# Fitting an antibody Fv to an exposed helix on a DUF192 protein

Oily side chains are best shielded from water, while charged ones need water or a polar partner, and this site put the two side by side. On the target, a DUF192 domain-containing protein from Bacillota, a short helix presented tyrosine, phenylalanine and leucine among arginines, with loops of mixed character nearby. The binder, an antibody Fv, had to accommodate both kinds of chemistry.

Target sequence: MKTVEIKKNGESIAKVWHARGYFARLRGLLGRSLQEDGGMLLTPCNAIHTVGMGYPIDALYLDKEGRVLRVDDAIAPGKVMPLQRGAKHVLELPEGSAKRRGIAAGDVLEVIR

Starting Fv: VH: QVQLQESGPGLVKPSETLSLTCTVSGGSFSIYYSSWIRQPPGKGLEWIGYIDYGGETDYNPSLRSRVTISVDTSKNQFSLKLSSVTAADTAVYYCARAQLSIGPGGTLEFIWGQGTMVTVSS VL: DIQMTQSPSSLSASVGDRVTITCQASQDIDNNLNWYQQKPGKAPKLLIYDANKLQTGVPSRFSGSGSGTDFTFTISSLQPEDIATYYCQQHFSGPFTFGLGTKVDIK

Structure prediction before any mutation:
Amino acid sequence: MKTVEIKKNGESIAKVWHARGYFARLRGLLGRSLQEDGGMLLTPCNAIHTVGMGYPIDALYLDKEGRVLRVDDAIAPGKVMPLQRGAKHVLELPEGSAKRRGIAAGDVLEVIR
Amino acid sequence: QVQLQESGPGLVKPSETLSLTCTVSGGSFSIYYSSWIRQPPGKGLEWIGYIDYGGETDYNPSLRSRVTISVDTSKNQFSLKLSSVTAADTAVYYCARAQLSIGPGGTLEFIWGQGTMVTVSS
Amino acid sequence: DIQMTQSPSSLSASVGDRVTITCQASQDIDNNLNWYQQKPGKAPKLLIYDANKLQTGVPSRFSGSGSGTDFTFTISSLQPEDIATYYCQQHFSGPFTFGLGTKVDIK
Repeated sequence: MKTVEIKKNGESIAKVWHARGYFARLRGLLGRSLQEDGGMLLTPCNAIHTVGMGYPIDALYLDKEGRVLRVDDAIAPGKVMPLQRGAKHVLELPEGSAKRRGIAAGDVLEVIR
Repeated sequence: QVQLQESGPGLVKPSETLSLTCTVSGGSFSIYYSSWIRQPPGKGLEWIGYIDYGGETDYNPSLRSRVTISVDTSKNQFSLKLSSVTAADTAVYYCARAQLSIGPGGTLEFIWGQGTMVTVSS
Repeated sequence: DIQMTQSPSSLSASVGDRVTITCQASQDIDNNLNWYQQKPGKAPKLLIYDANKLQTGVPSRFSGSGSGTDFTFTISSLQPEDIATYYCQQHFSGPFTFGLGTKVDIK
């Protein structure tokens, strides 16, 4: 699976798997472990789940331009989260990543291939 | 074990709407994509589209103006409507579902129905 | 739309032969390619997903390889029950297009 770099204000915040395929998006992070600077970007996507996960995650819902529409902090395993209208991507990061990096709704993230 | 079964009229008149239902049985899943695929007699497979567990759809652009895929969660069903049919829409129609098993480390499954023949004829 | 070019359109081989089928995508699809087997009058059956991953319950004589644009499906030792039509399908970007199929027969 190919990876992409995520930047905020020119600063690299993560290097993540880019899940584009039908099966890859359905599976998500299942069967994978995360490093502190890792994660997964799901495209297209407007809703996520943590069913079958062994650890909590943060989810950032992004519009077409990379603007953060919603942040779900520390989603416990076994959840199905509500869809976010207008989201075209979801960025899944290790638990606490959004708070540590000061990411909030309205921020614009840049996806670097 | 999850099973999918297509149902609906096998004969549809030109210009009318083809309407099929897929009934899902044998288990309960929250995480899935539900899709329709068709195959004209003696020809290859054509993806029609899907609806995900969050209700988002994606349709084949060649059919998009005529296609609606929808879900009835209370009946464990999803459906296909294809409007303004012609003889070119004569095919075997399959429903299919990609899903994760309930439980830790969930297993990916991709399950097809048996298919149902739909003939478009006067 | 992503075009899938599948070769050959048909082949005949003897029991025990190695069979190879190729599929070429018109653009980079990473590893987002499936292989299906379809017997007459039946629904397609998923054999290989994500280019090289064997579906549960599928015999190990079936395999897949490739990434990007060029993909190969292999039957290491053809069996009589492998008579079928085989399809590739990309699932990278909608519409999720199929190859035209390869009919495999026994000599």

All structures here were modeled, and every effect on binding is a prediction drawn from them, with nothing measured. Binder residues are labeled HC (heavy chain) or LC (light chain), and unlabeled residues belong to the target. Numbering is sequential along each chain and follows no antibody scheme. Each variant was built on the running best, initially the starting Fv, and compared with it.

## CDR-H3 and the edge of CDR-H2

HC F110E, in CDR-H3, was predicted to be tolerated, and the starting Fv remained the running best. The phenylalanine had rested against F23 on the target helix, and the glutamate stayed in contact with that ring. Glutamate has a short hydrocarbon stem before its charge, which may have been enough to preserve the contact.

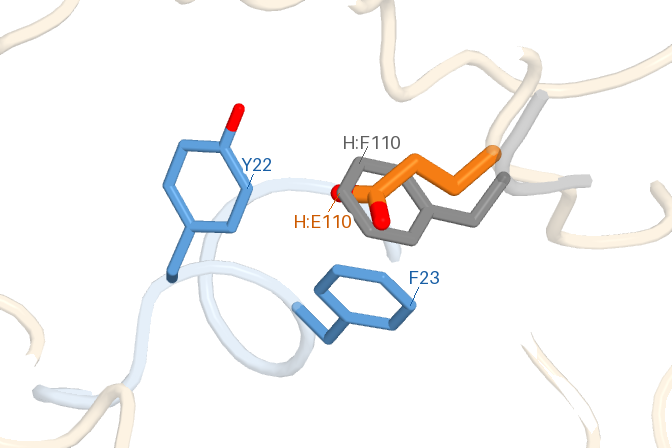
HC F110E near target Y22 and F23, with the old side chain in gray, the new one in orange and target residues in blue. Throughout, dashed lines are the polar contacts of just the one model drawn; the text follows the consensus of the predictions, so the two can differ.

The CDR-H3 pair HC G103N and HC L108S ranked about level with the running best and was not kept. HC G103 had grazed target G52, and the asparagine instead grazed R27. HC L108 had covered F23 and L26, whereas the small, polar serine only brushed F23. The Fv also repositioned, bringing HC I31 onto L26 and L30, which may have offset the lost hydrophobic surface.

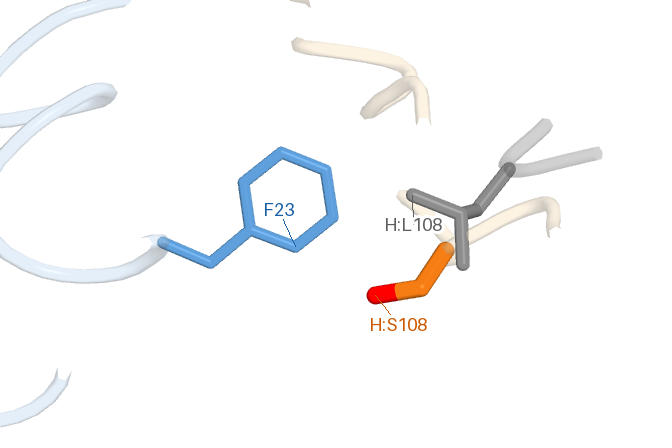
HC L108S beside target F23, with the old binder overlaid on the new pose.

With HC E56S in CDR-H2 and HC G106I in CDR-H3, computed binding went up, and this variant became the running best. The serine gave up the glutamate's hydrogen bond to target N46. The isoleucine lay against R27, which the glycine had scarcely reached; arginine's long stem can make a good partner for an aliphatic group. As the Fv resettled, HC D52 gained a hydrogen bond to Y22, and HC I31 moved from H49 and V51 to L26. Neither swap could be credited separately.

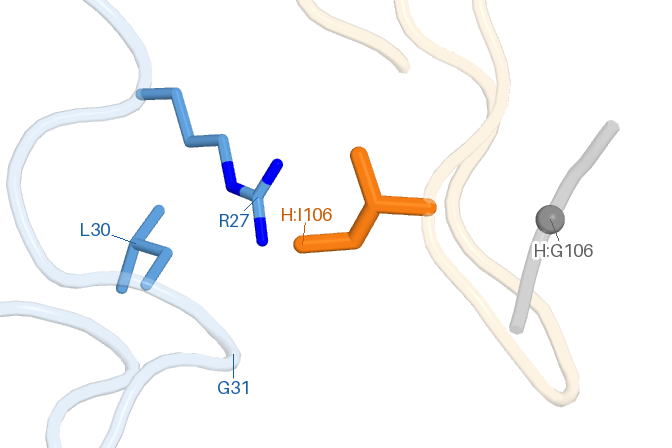
HC G106I with target R27, L30 and G31, the old binder superimposed on the new pose.

## Side chains lining the target helix

LC F96Y, in CDR-L3, left computed binding about unchanged and was set aside. The ring kept its contact with target Y22, and the added hydroxyl formed a hydrogen bond to R25. The Fv moved, however, and the bond between HC D52 and Y22 disappeared. A new hydrogen bond may bring little when others are traded away and its partners must shed water.

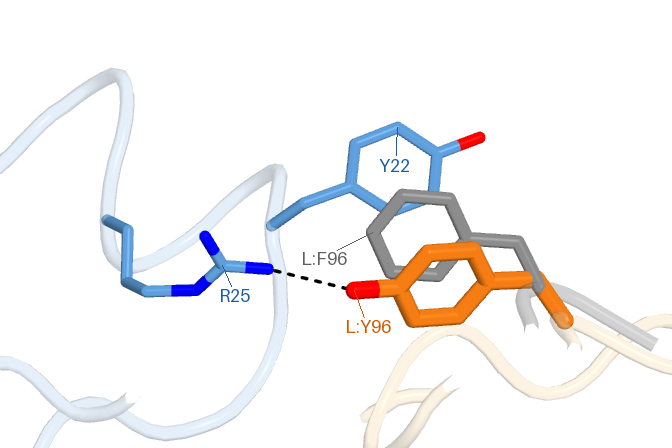
LC F96Y with target Y22 and R25, the old binder overlaid on the new pose.

The calculation disfavored HC L100Y in CDR-H3. The leucine had nestled against target F23 and R27. The tyrosine retained R27 but exchanged the nonpolar contact with F23 for a hydrogen bond to its backbone. A compact aliphatic side chain may have suited this spot better than a rigid, polar-tipped ring, although contacts gained elsewhere left the cause uncertain.

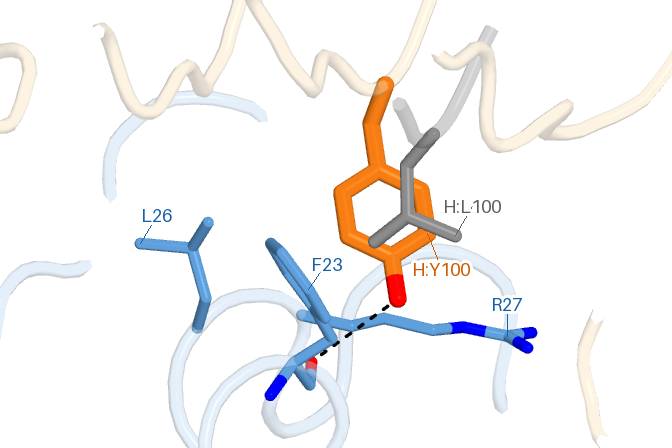
HC L100Y beside target F23, L26 and R27.

LC F92Y, in CDR-L3, made no clear difference to the ranking and was not adopted. The phenylalanine had touched target R20 and G21, and its backbone had formed a hydrogen bond with that of Y22. The tyrosine stayed against R20 and hydrogen-bonded to it, but lost the other interactions as the Fv shifted. The exchange appeared roughly even.

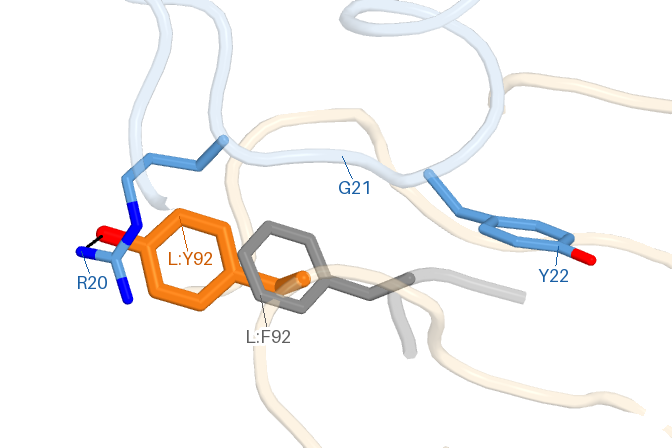
LC F92Y next to target R20, G21 and Y22.

Together, HC D52N in CDR-H2 and HC L108V in CDR-H3 were predicted to be tolerated, leaving the running best in place. The asparagine did not maintain the aspartate's hydrogen bond to target Y22. In an altered pose, the valine reached both F23 and L26, where the leucine had been touching only F23. Either both swaps mattered little or their effects canceled.

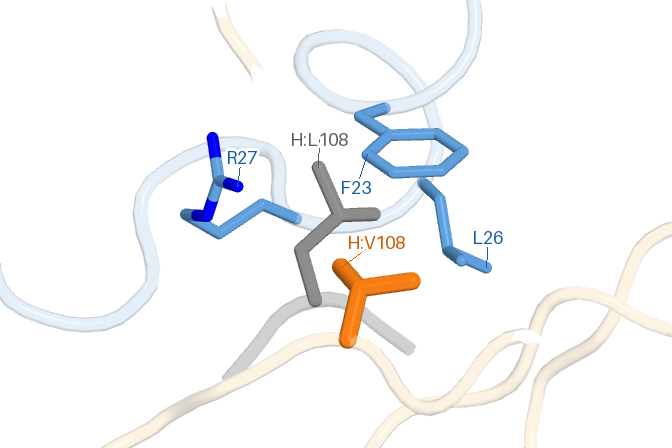
HC L108V with target F23, L26 and R27, the old binder laid over the new pose.

## The CDR-L1 rim, CDR-H1 and CDR-L3

Computed binding went down with LC D30S in CDR-L1. The aspartate had formed a salt bridge with target R20, and the neutral serine found no lasting partner. The Fv also moved, giving up some contacts with the helix. Negative charge probably suited this edge of the site, where the target offered both R20 and K2.

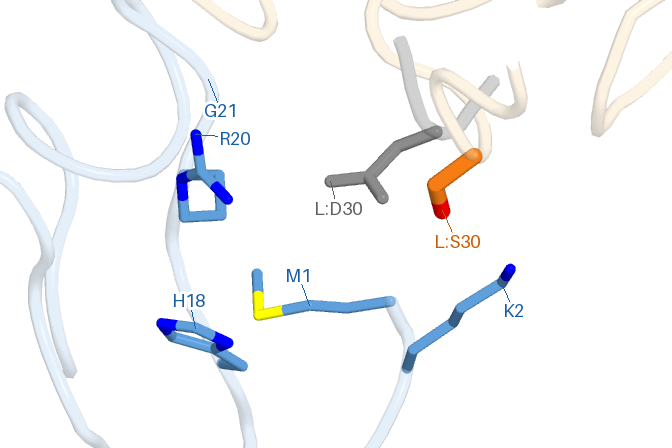
LC D30S near target K2, H18, R20 and G21.

HC Y33N, in CDR-H1, was predicted to be advantageous and was carried into the new running best. The tyrosine had contacted target Y22 and F23, while the smaller asparagine kept only Y22. The Fv settled differently, with HC I31 returning to H49 and V51 and HC Y50 hydrogen-bonding to R25. Removing a bulky ring may have let its neighbors fit better. That was at most a partial explanation, since the same HC I31 contacts had also returned in variants that ranked no better.

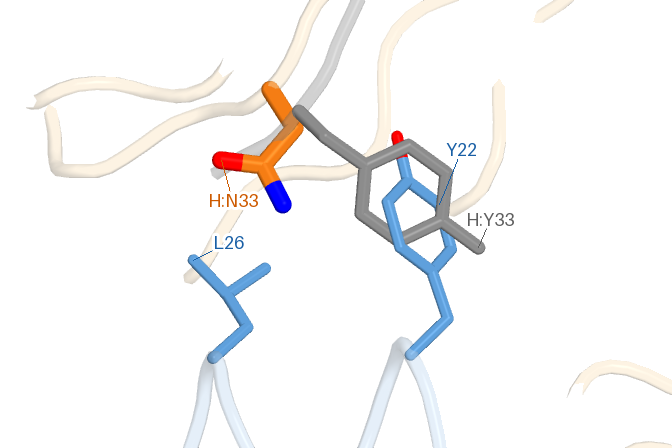
HC Y33N beside target Y22 and L26, with the old binder superimposed on the new pose.

A variant combining HC S34R in CDR-H1 with LC D28S in CDR-L1 ranked worse. HC position 34 made only glancing contact with target Y22, whether as serine or arginine. LC D28 had formed a salt bridge with K2, which the serine could not replace. That loss was the visible cost, but the large, charged arginine might also have fitted poorly within the Fv.

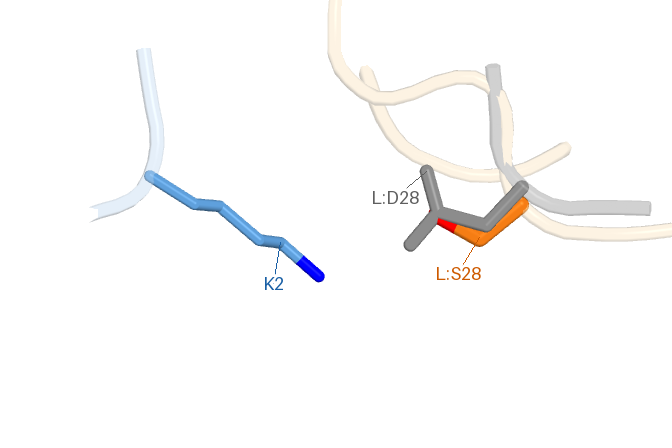
LC D28S beside target K2.

LC H91Y, in CDR-L3, was predicted to be severely damaging. The histidine had lain against target Y22 and F23 and held the backbone of Y22 through both its side chain and its own backbone. The tyrosine kept only the F23 contact. The Fv was displaced, and HC I31 and HC Y50 lost interactions too. Histidine's small ring carries nitrogens that can hydrogen-bond at close range, and the longer tyrosine apparently could not reproduce that fit at the start of the helix.

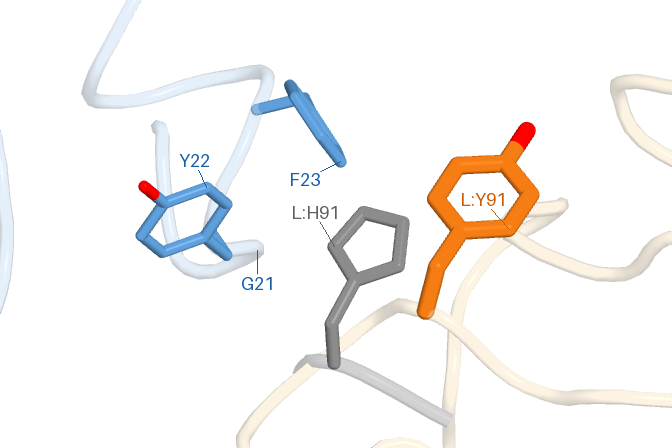
LC H91Y with target G21, Y22 and F23.

The CDR-H1 swaps HC I31V and HC N33S were jointly disfavored by the calculation. The isoleucine had spanned target L26, H49 and V51, but the valine, shorter by a carbon, reached only L26. The serine remained against Y22 and added a hydrogen bond to it. Lost reach toward the target loop was a plausible cause, though the serine's share could not be separated.

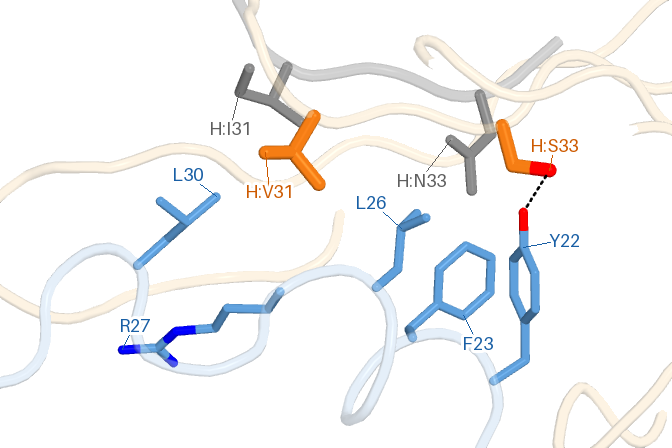
HC I31V and HC N33S near target Y22, F23, L26, R27 and L30, with the old binder overlaid on the new pose.

## The loop around target H49 and the faces of the helix

HC Y53L, in CDR-H2, lowered computed binding. The tyrosine had touched target L26, I48, H49 and V80 while hydrogen-bonding to the backbone of A47 and H49. The leucine retained only a contact with H49. This pocket combined nonpolar walls with available backbone groups, so it seemed to call for both a broad ring and a hydroxyl.

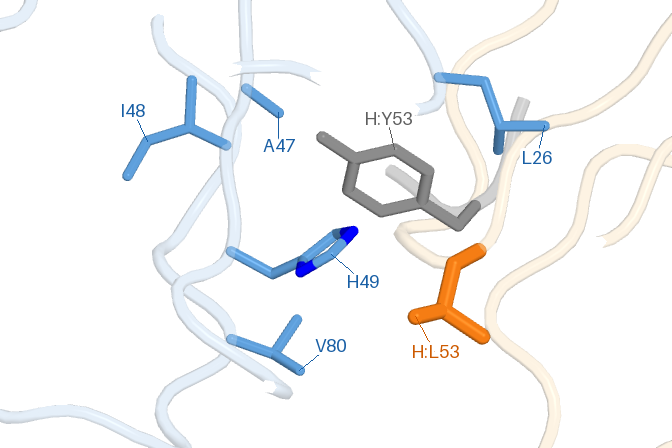
HC Y53L among target L26, A47, I48, H49 and V80.

HC L108I with HC F110E, both in CDR-H3, ranked better, and the pair entered the running best. The isoleucine covered target L26 as well as F23, and the glutamate kept the phenylalanine's contact with F23. Nearby, HC L100 reached L30, HC I102 reached V51 and LC L46 met F23, suggesting a snugger fit overall. HC F110E alone had been neutral, but in a different background, so the gain could not be assigned to the isoleucine. Reaching L26 was unlikely to be the whole reason, as valine had done so in a variant with no predicted gain.

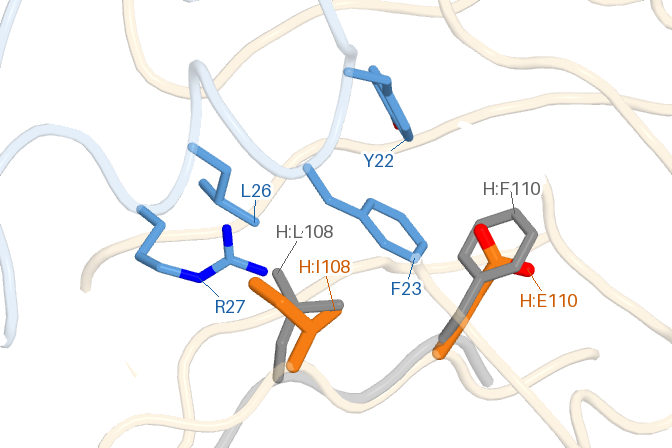
HC L108I and HC F110E with target Y22, F23, L26 and R27.

Computed binding fell sharply for HC Y50W in CDR-H2 combined with HC I106D in CDR-H3. The tryptophan stayed against target Y22 but lacked the tyrosine's hydrogen bond to R25. The aspartate touched R27 and L30, where the isoleucine had by then been resting on L30, yet it formed no salt bridge with the arginine. HC I102 also lost V51. The missing hydrogen bond, a charge placed against leucine, or both could have been responsible.

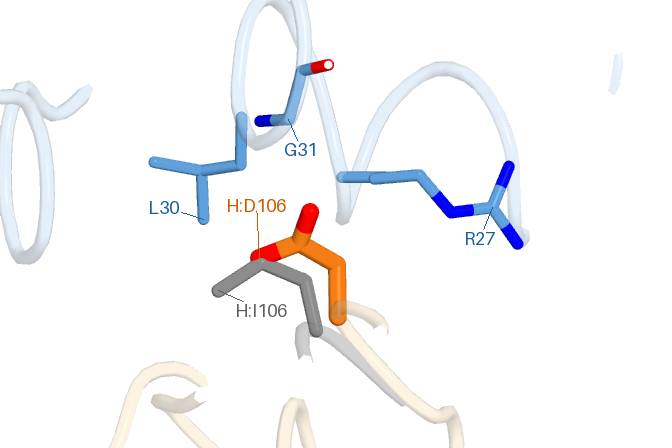
HC I106D beside target R27, L30 and G31.

## The light chain around target Y22 and F23

LC N34D in CDR-L1, paired with LC F96Y in CDR-L3, was predicted to be tolerated but was not carried forward. The aspartate, nearly identical in shape to asparagine, remained against target F23. The tyrosine again kept Y22 and added a hydrogen bond to R25, with no net benefit. CDR-H3 gained some contacts with the helix and lost others.

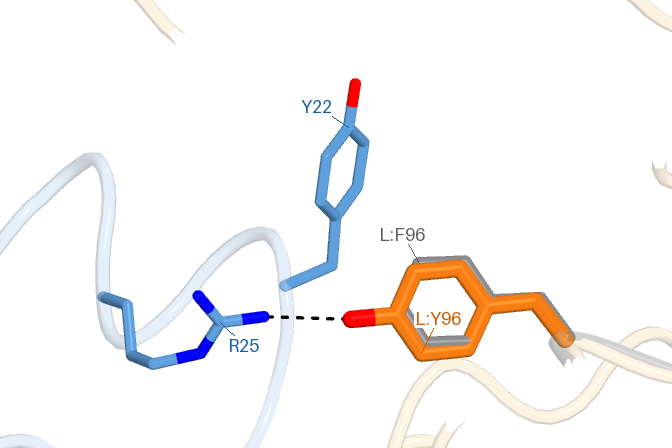
LC F96Y next to target Y22 and R25.

LC N34Y, in CDR-L1, ranked worse than the running best. Like the asparagine, the tyrosine contacted target F23, but its neighbors suffered: LC N32 lost G21, LC D50 lost F23, and LC H91 lost its side-chain hydrogen bond to the backbone of Y22. Since the similarly sized aspartate had been tolerated, crowding was the likely problem.

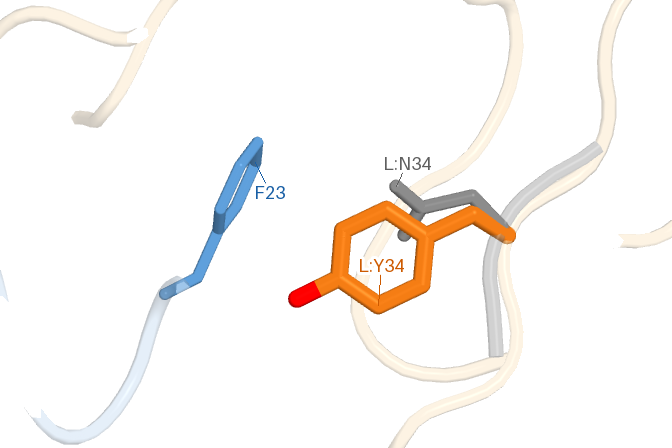
LC N34Y beside target F23.

## What the target asks of a binder

The overall best design carried HC Y33N, HC E56S, HC G106I, HC L108I and HC F110E, with the light chain unchanged. It ranked far better than the starting Fv in predicted binding, and its interface was modeled with confidence.

Final Fv: VH: QVQLQESGPGLVKPSETLSLTCTVSGGSFSIYNSSWIRQPPGKGLEWIGYIDYGGSTDYNPSLRSRVTISVDTSKNQFSLKLSSVTAADTAVYYCARAQLSIGPGITIEEIWGQGTMVTVSS VL: DIQMTQSPSSLSASVGDRVTITCQASQDIDNNLNWYQQKPGKAPKLLIYDANKLQTGVPSRFSGSGSGTDFTFTISSLQPEDIATYYCQQHFSGPFTFGLGTKVDIK

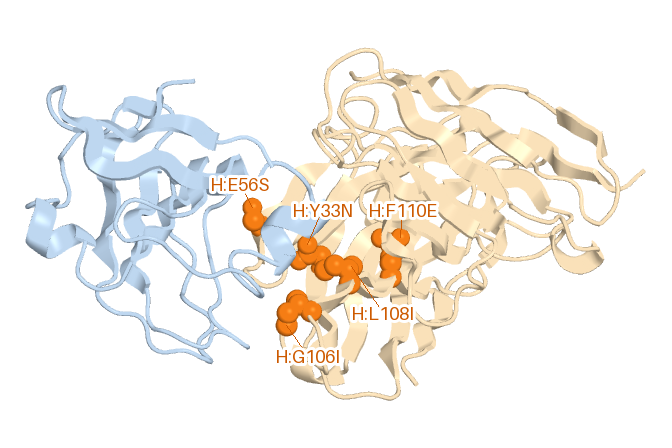
The whole final complex, with the target in pale blue, the binder in pale orange and side chains that differ from the start as orange spheres.

The predictions favored a binder that enclosed target Y22 and F23 without crowding them. Histidine at LC 91, bonded to the backbone of Y22, was the clearest requirement. Beside it, a small residue suited LC 34, and asparagine outranked tyrosine at HC 33. Aliphatic side chains at HC 100, 106 and 108 covered the helix and neighboring L30 in the best model, while HC 110 did not need a ring.

Farther out, the calculations favored tyrosine at HC 53 for the pocket around target H49, and aspartate at LC 30 facing K2 and R20. Paired swaps gave less direct support for keeping HC I31 against H49 and V51, HC Y50 bonded to R25, and LC D28 paired with K2.

The predictions argued against tyrosine at LC 34, LC 91 or HC 100, against neutralizing the acidic rim of CDR-L1 and, more tentatively, against a charge next to target L30. Extra hydrogen bonds to the target's arginines brought no computed gain at LC 92 or LC 96, so close fit and existing backbone bonds appeared to deserve priority.